# Designing a minibinder for Immunity protein 50

The site on Immunity protein 50 from Cytophagaceae poses a mixed chemical problem. A charged lysine sits beside a bulky tryptophan on a helix, followed by a loop that offers both hydrophobic side chains and polar backbone. A 64-residue helical minibinder has to accommodate them all at close range. All structures and binding effects here are computed, and none is measured.

Target sequence: MNFDDYYWHDSTLKSINIDRSNPGHNDSIVLEIEWYGTGISKLIFQDVYKAKFDLNFGIIAQESILDAYSTKEDEELYLLATKWTGVFPVHELTCYVINTNSTVGQLKICAKGFTIDDKN

Starting binder: SRLERRIYDAIEDEDDKAKFDRLMAQLTPENRARFFNWVLGLGGVEGVTADEVLTALEHLVAHN

In silico complex, binder last:
């Protein structure tokens, strides 16, 4: 199932986990998503080369999602390519974008891909 | 190589020069070639900063 195929609207971002104990060897980000009307999944982004998070705190509300999509044509990928082509595997990266609704924020993750771990 | 020496000479900070030498010594032959091709693709020594050079080397060493 492709990233764009998930039902993002009104799902909830429950957690963001970033382990920086071994940079370069373990560059992953784990998102915990509670899908609207169903269960919780862990999305595990692997081989992350850039992440850009614009997050707003202090709001007493669930972190609802407005929309999300993946793209090969994002400003962050372009910036990586102009400097790092030949060193970073930029052509293998995808930019994953999640826009939050309740907090009006954004997550961008440039990575080789993601896997999903569903808990039933 | 002559390019390696030119990069070394362009680095102003002595600690950064030492780090450059240590990282270069750790590269595989394949990743040494990638590093030099990357510098050349950016226009040579004038196309990169010392911080960018060290960042590229740290990445390539981690992925030997």
């Amino acid at each position: 199932m492709n990233f764009d195929d998930y039902y993002w609207h009104d799902s909830t971002l429950k957690s963001i986990n970033i382990d920086r104990s071994n940079p370069g060897h373990n560059d992953s980000i784990v998102l915990e998503i509670e899908w609207y009307g169903t269960g919780i999944s862990k999305l595990i982004f692997q081989d992350v080369y850039k992440a850009k998070f614009d997050l707003n705190f202090g709001i007493i509300a669930q972190e609802s999602i407005l929309d999300a999509y993946s793209t090969k044509e994002d400003e962050e990928l372009y910036l990586l390519a102009t400097k790092w082509t030949g060193v970073f595997p930029v052509h293998e990266l995808t930019c994953y974008v999640i826009n939050t609704n309740s907090t009006v924020g954004q997550l961008k993750i440039c990575a080789k891909g993601f896997t999903i771990d569903d808990k039933n | 190589s002559r390019l390696e020496r030119r990069i070394y000479d362009a680095i102003e900070d002595e600690d950064d020069k030492a780090k450059f030498d240590r990282l270069m010594a750790q590269l595989t032959p394949e990743n040494r070639a990638r590093f030099f091709n990357w510098v050349l693709g950016l226009g040579g020594v004038e196309g990169v900063t010392a911080d960018e050079v060290l960042t590229a080397l740290e990445h390539l060493v981690a992925h030997n």

The target's site comprises helical Thr82, Lys83 and Trp84, the loop from Thr85 to Pro89, and Tyr49 on a strand. The binder faces it with helices 3 and 4 and the loop between them. Each variant is made from the incumbent, the best design so far, and compared with it. Mutations are always in the binder.

## 1. p.Arg34Met

Arg34, on binder helix 3, only grazes the target's Gly86. In the presence of p.Arg34Met, predicted binding appears diminished, and the starting design stays. The variant cannot be placed reliably on the target. Methionine lacks arginine's charge and hydrogen-bond donors, which may matter beside exposed loop backbone.

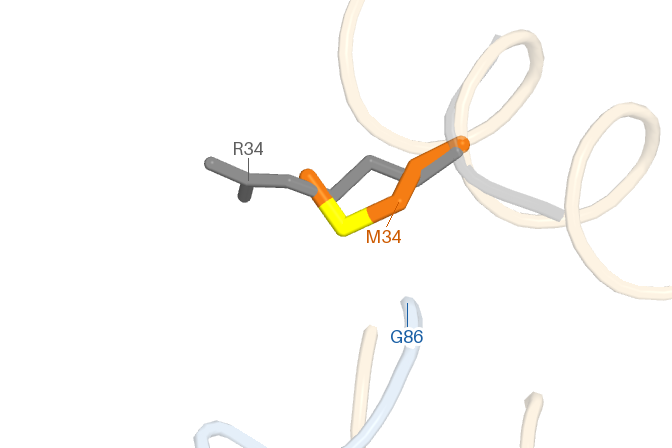
The p.Arg34Met mutation near target Gly86, with the old side chain gray, the new one orange and target residues blue. The close-ups each come from a single predicted structure, whose polar contacts are dashed; only those that persist from model to model count as bonds in the text.

## 2. p.Gly47Gln and p.Ala56Trp

The backbone of binder loop residue Gly47 hydrogen-bonds to target Lys83, while Ala56 on helix 4 rests against target Val87. The variant with p.Gly47Gln and p.Ala56Trp is predicted to perform worse than the incumbent. Its position on the target is uncertain. Glutamine could strain the loop or tryptophan could crowd Val87, but the two effects cannot be separated.

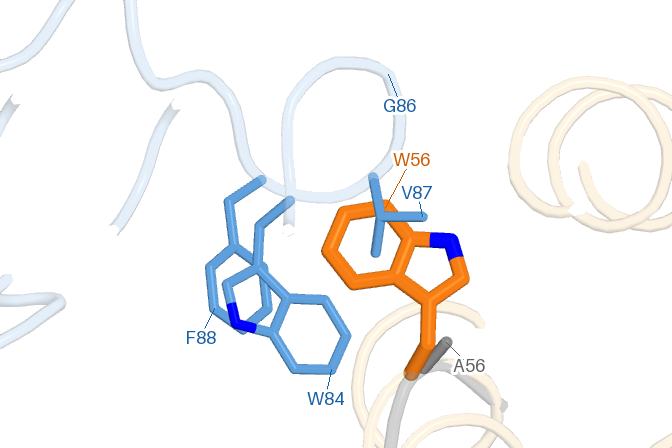
The p.Ala56Trp mutation, overlaid on the earlier pose, with target Trp84, Gly86, Val87 and Phe88.

## 3. p.Glu52Tyr

Glu52, on binder helix 4, lies along target Lys83 and forms a salt bridge with it. So, p.Glu52Tyr versus the incumbent: the variant is predicted to bind more weakly. No dependable binding mode emerges. A neutral ring cannot replace the charge pairing, which is the likely cost.

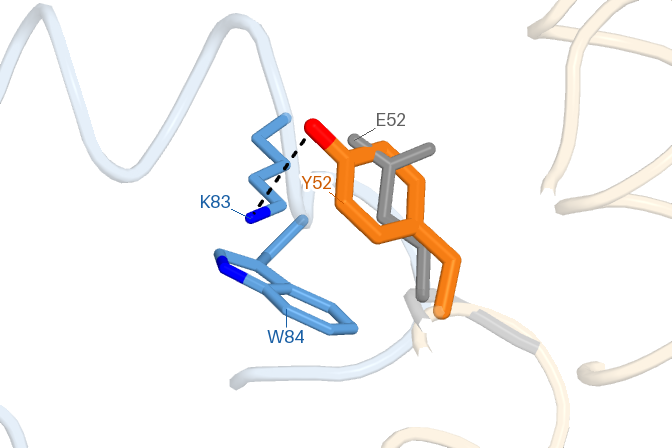
The p.Glu52Tyr mutation beside target Lys83 and Trp84.

## 4. p.Leu42Gln

Leu42, on binder helix 3, makes only glancing contact with target Thr82 and Lys83. The p.Leu42Gln change helps predicted binding, and this variant becomes the incumbent. Gln42 hydrogen-bonds to the backbone of both residues, and also lies against Lys83 and makes a further hydrogen bond to it. An amide can both donate and accept, so it plausibly satisfies polar groups that leucine leaves unpaired.

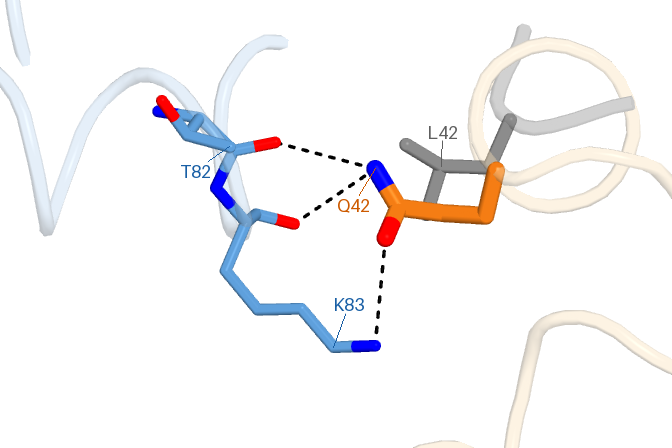
The p.Leu42Gln mutation beside target Thr82 and Lys83.

## 5. p.Glu52Ile

In the new incumbent, binder Glu52 touches target Trp84 as well as Lys83, and keeps its salt bridge. With p.Glu52Ile, the modelled grip on the target loosens sharply. The complex has no well-defined arrangement. Isoleucine might seem a good neighbor for tryptophan, but like tyrosine it leaves the lysine without a countercharge.

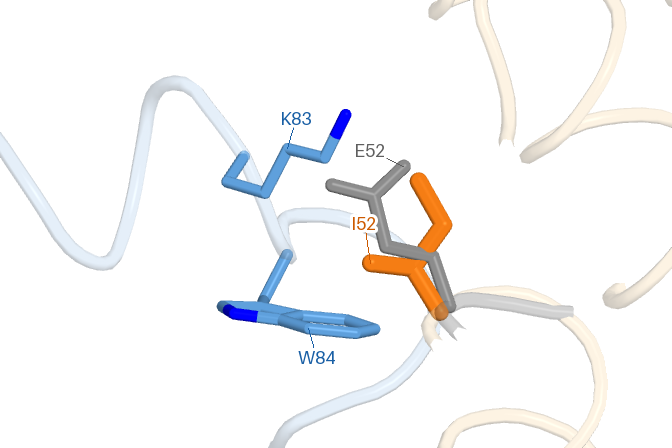
The p.Glu52Ile mutation, overlaid on the earlier pose, with target Lys83 and Trp84.

## 6. p.Glu52Val and p.Leu60Ile

Binder Glu52 pairs with target Lys83 and touches Trp84, while Leu60, further along helix 4, now just brushes target Val87. The short version for p.Glu52Val with p.Leu60Ile: likely much worse binding. The variant has no trustworthy placement. Losing the salt bridge fits the earlier results at position 52, although Ile60 may share the blame.

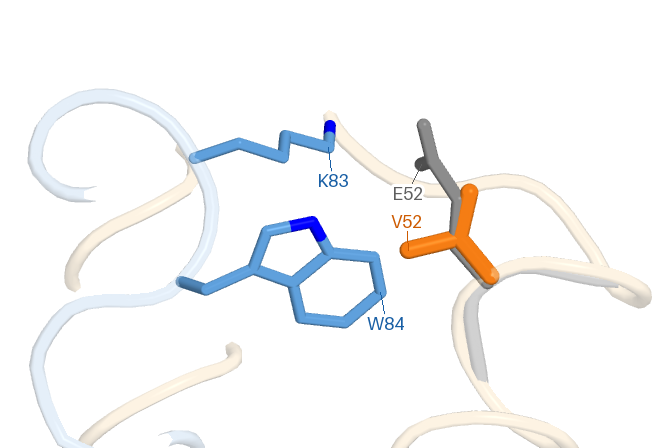
The p.Glu52Val mutation, overlaid on the earlier pose, with target Lys83 and Trp84.

## 7. p.Gln42Glu and p.Leu60Tyr

Binder Gln42 hydrogen-bonds to target Thr82 and Lys83, and Leu60 sits at the fringe of target Val87. In the presence of p.Gln42Glu and p.Leu60Tyr, predicted binding appears greatly diminished. How the variant meets the target is unresolved. One mutation removes a hydrogen-bond donor and the other adds bulk, and either could be responsible.

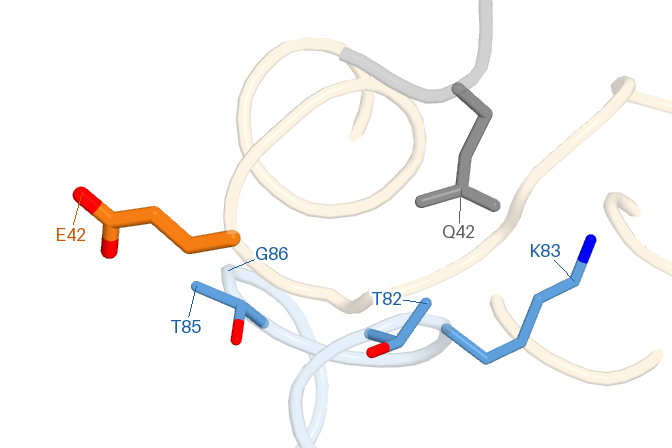
The p.Gln42Glu mutation, overlaid on the earlier pose, with target Thr82, Lys83, Thr85 and Gly86.

## 8. p.Ala56Gly

The methyl group of binder Ala56 meets target Val87. Against the target, the p.Ala56Gly variant is predicted to perform far worse than the incumbent. It settles into no reliable orientation. Glycine removes that small hydrophobic contact and tends to destabilize helices, so both the interface and helix 4 may suffer.

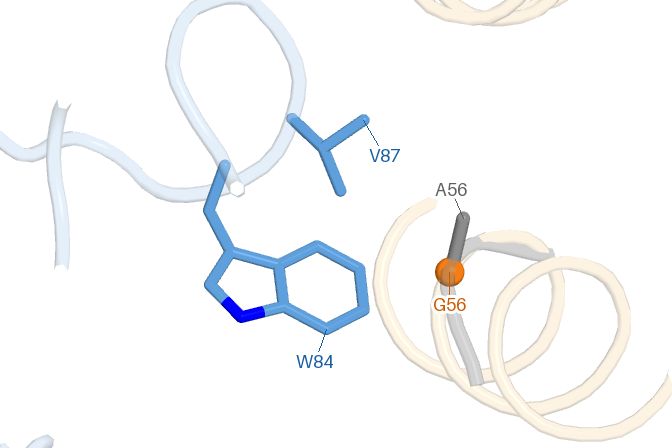
The p.Ala56Gly mutation, overlaid on the earlier pose, with target Trp84 and Val87.

## 9. p.Gln42Glu

This variant alters only binder Gln42, the hydrogen-bonding partner of target Thr82 and Lys83. So, p.Gln42Glu versus the incumbent: the variant is expected to bind more weakly. Its contacts cannot be assigned with confidence. Glutamate has nearly the same shape as glutamine but cannot donate to backbone carbonyls, which probably explains the loss. The steeper drop in variant 7 suggests that Tyr60 carries a cost of its own.

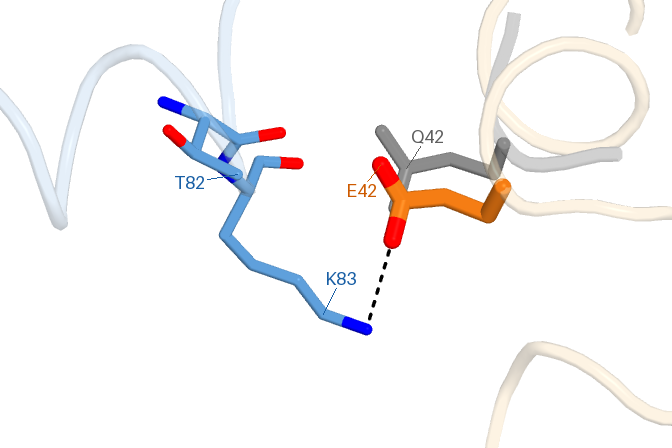
The p.Gln42Glu mutation beside target Thr82 and Lys83.

## 10. p.Thr55Ile and p.Glu58Arg

On binder helix 4, Thr55 leans against target Trp84, and Glu58 has no persistent target contact. Together, p.Thr55Ile and p.Glu58Arg help predicted binding, and both join Gln42 in the incumbent. Ile55 keeps the Trp84 contact, Arg58 still has no steady partner, and binder Arg34 gains a hydrogen bond to the backbone of target Val87. A more hydrophobic side chain plausibly suits the indole ring, but the charge reversal could act indirectly, so neither mutation earns sole credit.

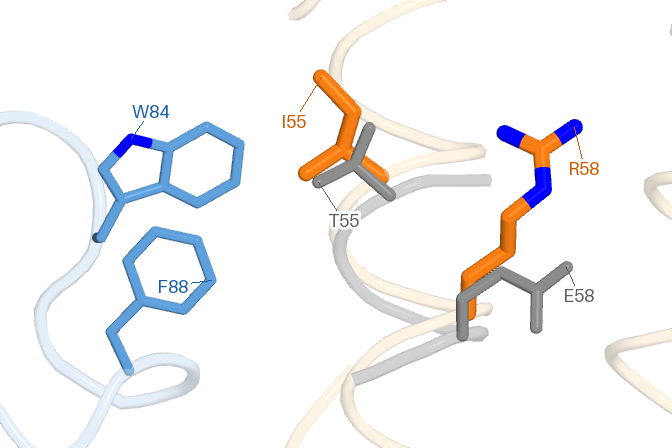
The p.Thr55Ile and p.Glu58Arg mutations, with target Trp84 and Phe88.

## 11. p.Trp38Ile

Trp38, on binder helix 3, contacts target Trp84 and Val87 and hydrogen-bonds to the backbone of Lys83. With p.Trp38Ile, the modelled grip loosens severely. No convincing complex is predicted. Isoleucine is hydrophobic too, but it lacks the indole's breadth and its NH donor, and probably cannot span the target's helix and loop.

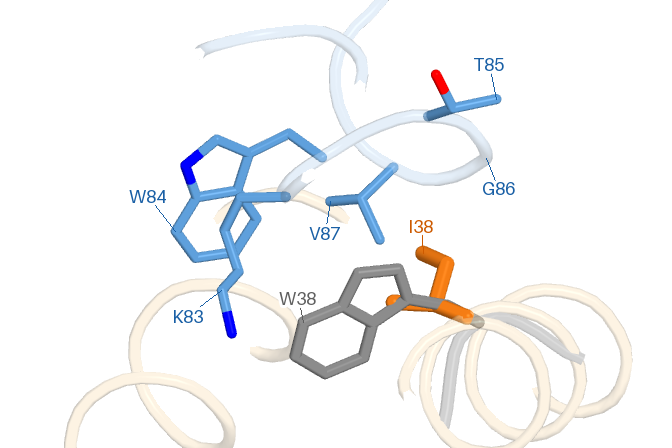
The p.Trp38Ile mutation, overlaid on the earlier pose, with target Lys83, Trp84, Thr85, Gly86 and Val87.

## 12. p.Gln42Glu with Ile55 and Arg58 present

Binder Gln42 still hydrogen-bonds to target Thr82 and Lys83 in the updated incumbent. The short version for p.Gln42Glu here: likely much worse binding. Glu42 stays against Lys83 and forms a salt bridge with it, but the glutamine's hydrogen bonds disappear, as does the bond from binder Gly47 to Lys83. An extra charge pair, on a lysine that Glu52 already serves, seems a poor trade for that network.

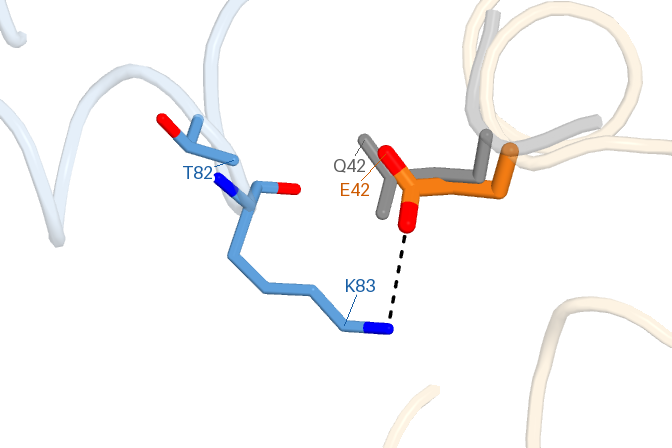
The p.Gln42Glu mutation next to target Thr82 and Lys83.

## 13. p.Arg34Leu and p.Ile55Met

Binder Arg34 now hydrogen-bonds to the backbone of target Gly86 and Val87, while Ile55 sits against target Trp84. In the presence of p.Arg34Leu and p.Ile55Met, predicted binding appears strongly diminished. The bound geometry is uncertain. Leucine cannot make arginine's hydrogen bonds, echoing variant 1, though the more flexible Met55 may also contribute.

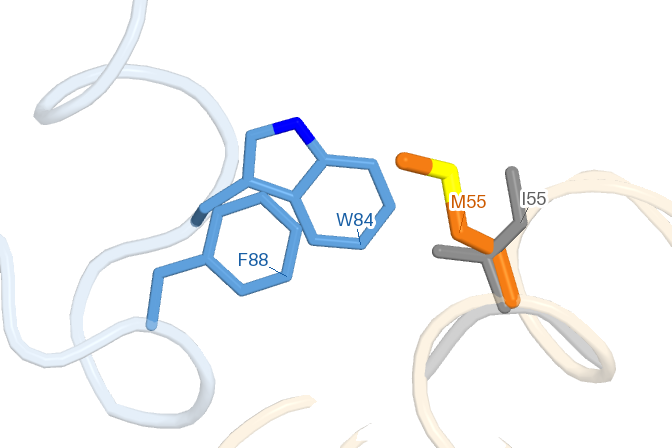
The p.Ile55Met mutation beside target Trp84 and Phe88.

## 14. p.Ala56Ile

Binder Ala56 nestles against target Val87. The p.Ala56Ile variant is predicted to perform far worse than the incumbent. It cannot be positioned with any certainty. A branched side chain probably overfills the space, and since glycine also fares poorly, the position appears sized for a methyl group.

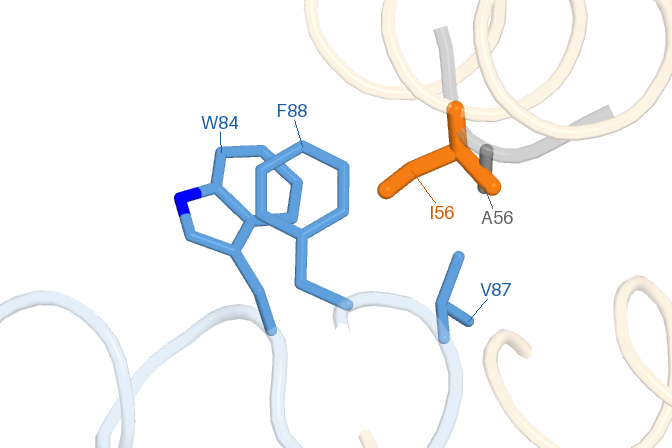
The p.Ala56Ile mutation among target Trp84, Val87 and Phe88.

## 15. p.Arg34Leu and p.Ala56Tyr

Both binder residues engage the target's loop, Arg34 through the backbone of Gly86 and Val87, and Ala56 by touching Val87. So, p.Arg34Leu with p.Ala56Tyr versus the incumbent: the variant is expected to bind far more weakly. No clear interface emerges. Lost hydrogen bonds and crowding are both plausible, and their shares are unknown.

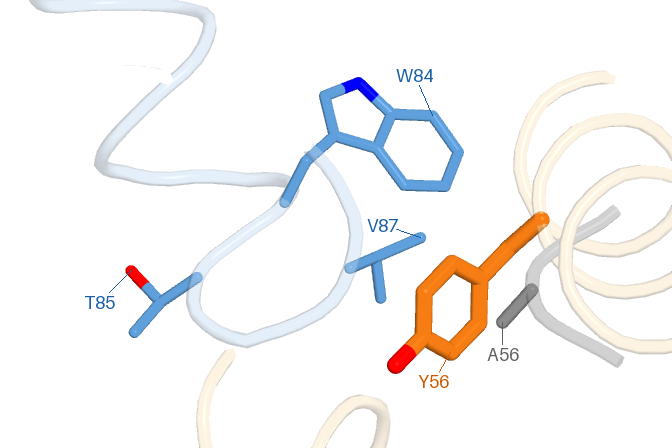
The p.Ala56Tyr mutation among target Trp84, Thr85 and Val87.

## 16. p.Leu60Glu

Binder Leu60 makes only marginal contact with target Val87. The p.Leu60Glu change badly hurts predicted binding and leaves the binder's placement in doubt. So light a contact does not explain so large an effect. A charge may be unwelcome near the valine, or leucine may support the binder's own fold.

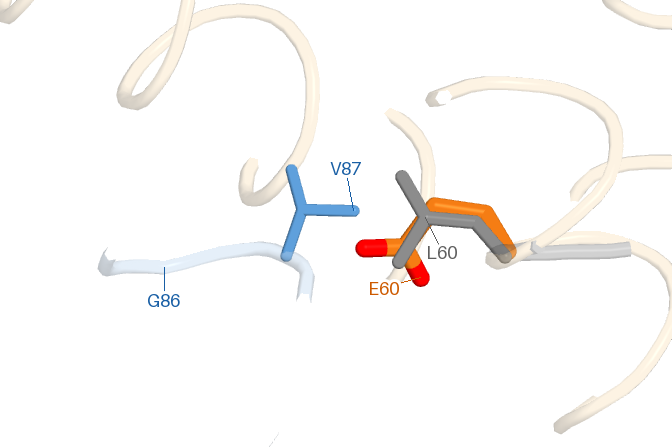
The p.Leu60Glu mutation, overlaid on the earlier pose, with target Gly86 and Val87.

## 17. p.His59Tyr

His59, on binder helix 4, contacts target Tyr49, Val87 and Phe88 and hydrogen-bonds to the Val87 backbone. With p.His59Tyr, the modelled grip tightens, and the variant becomes the incumbent. Tyr59 keeps all three neighbors and exchanges the backbone bond for a hydrogen bond to Tyr49. Its larger ring likely suits this aromatic, hydrophobic patch better.

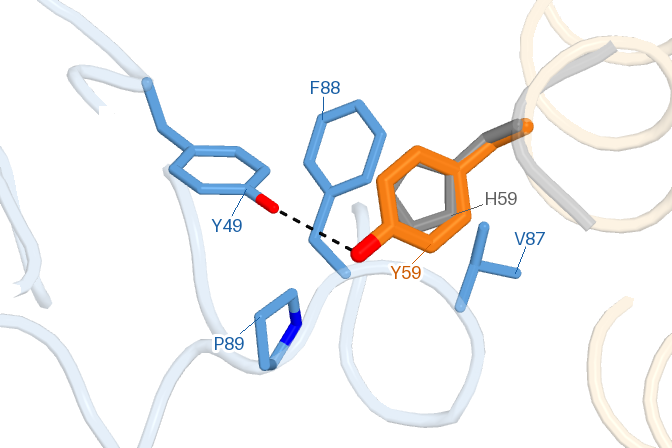
The p.His59Tyr mutation among target Tyr49, Val87, Phe88 and Pro89.

## 18. p.Tyr59Gln

Binder Tyr59 hydrogen-bonds to target Tyr49 and fits against Tyr49, Val87 and Phe88. The short version for p.Tyr59Gln: likely much worse binding. Gln59 keeps the hydrogen bond and touches Val87 and Phe88, but no longer packs with Tyr49. Binder Ile55 picks up target Phe88, while Arg34 loses both its bonds to the target's backbone. The ring therefore seems to matter more than the hydrogen bond alone, perhaps by holding the loop in register.

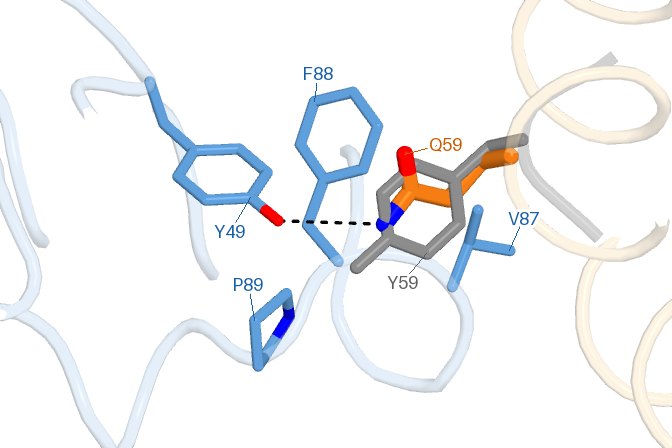
The p.Tyr59Gln mutation among target Tyr49, Val87, Phe88 and Pro89.

## The resulting design

The best design is variant 17, carrying p.Leu42Gln, p.Thr55Ile, p.Glu58Arg and p.His59Tyr. It is predicted to bind far better than the starting design, with a confidently modelled interface.

Final binder: SRLERRIYDAIEDEDDKAKFDRLMAQLTPENRARFFNWVLGQGGVEGVTADEVLIALRYLVAHN

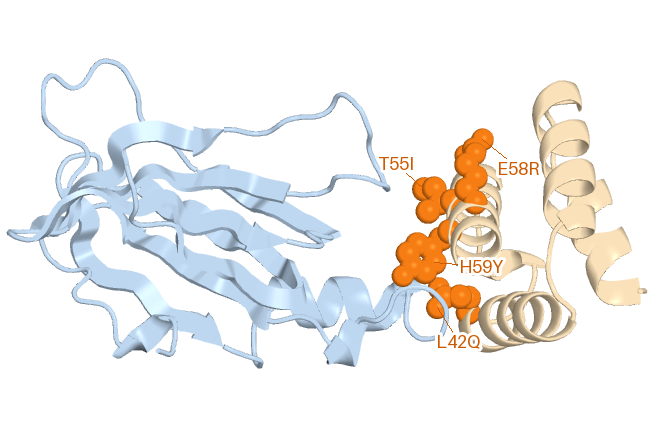
The final complex, with the target pale blue, the binder pale orange and side chains that differ from the start as orange spheres.

## What the target wants from a binder

Around the target's Lys83, the predictions favor a precise polar arrangement. Binder position 52 supplies a negative charge, and position 42 a neutral amide that reaches the backbone of Thr82 and Lys83. The backbone of binder Gly47 adds a hydrogen bond, and Trp38 bonds to the lysine's backbone while spanning target Trp84 and Val87.

Along the target's loop, they favor Arg34 as a donor to the backbone of Gly86 and Val87, a small Ala56 against Val87, and an aromatic ring at binder position 59, preferably tyrosine, against Tyr49 and Phe88. Binder Ile55 suits target Trp84, although its benefit is seen only alongside Arg58.

The predictions disfavor hydrophobic replacements at binder positions 34 and 52, glutamate at 42 or 60, a smaller aliphatic residue at 38, either glycine or added bulk at 56, and loss of the ring at 59.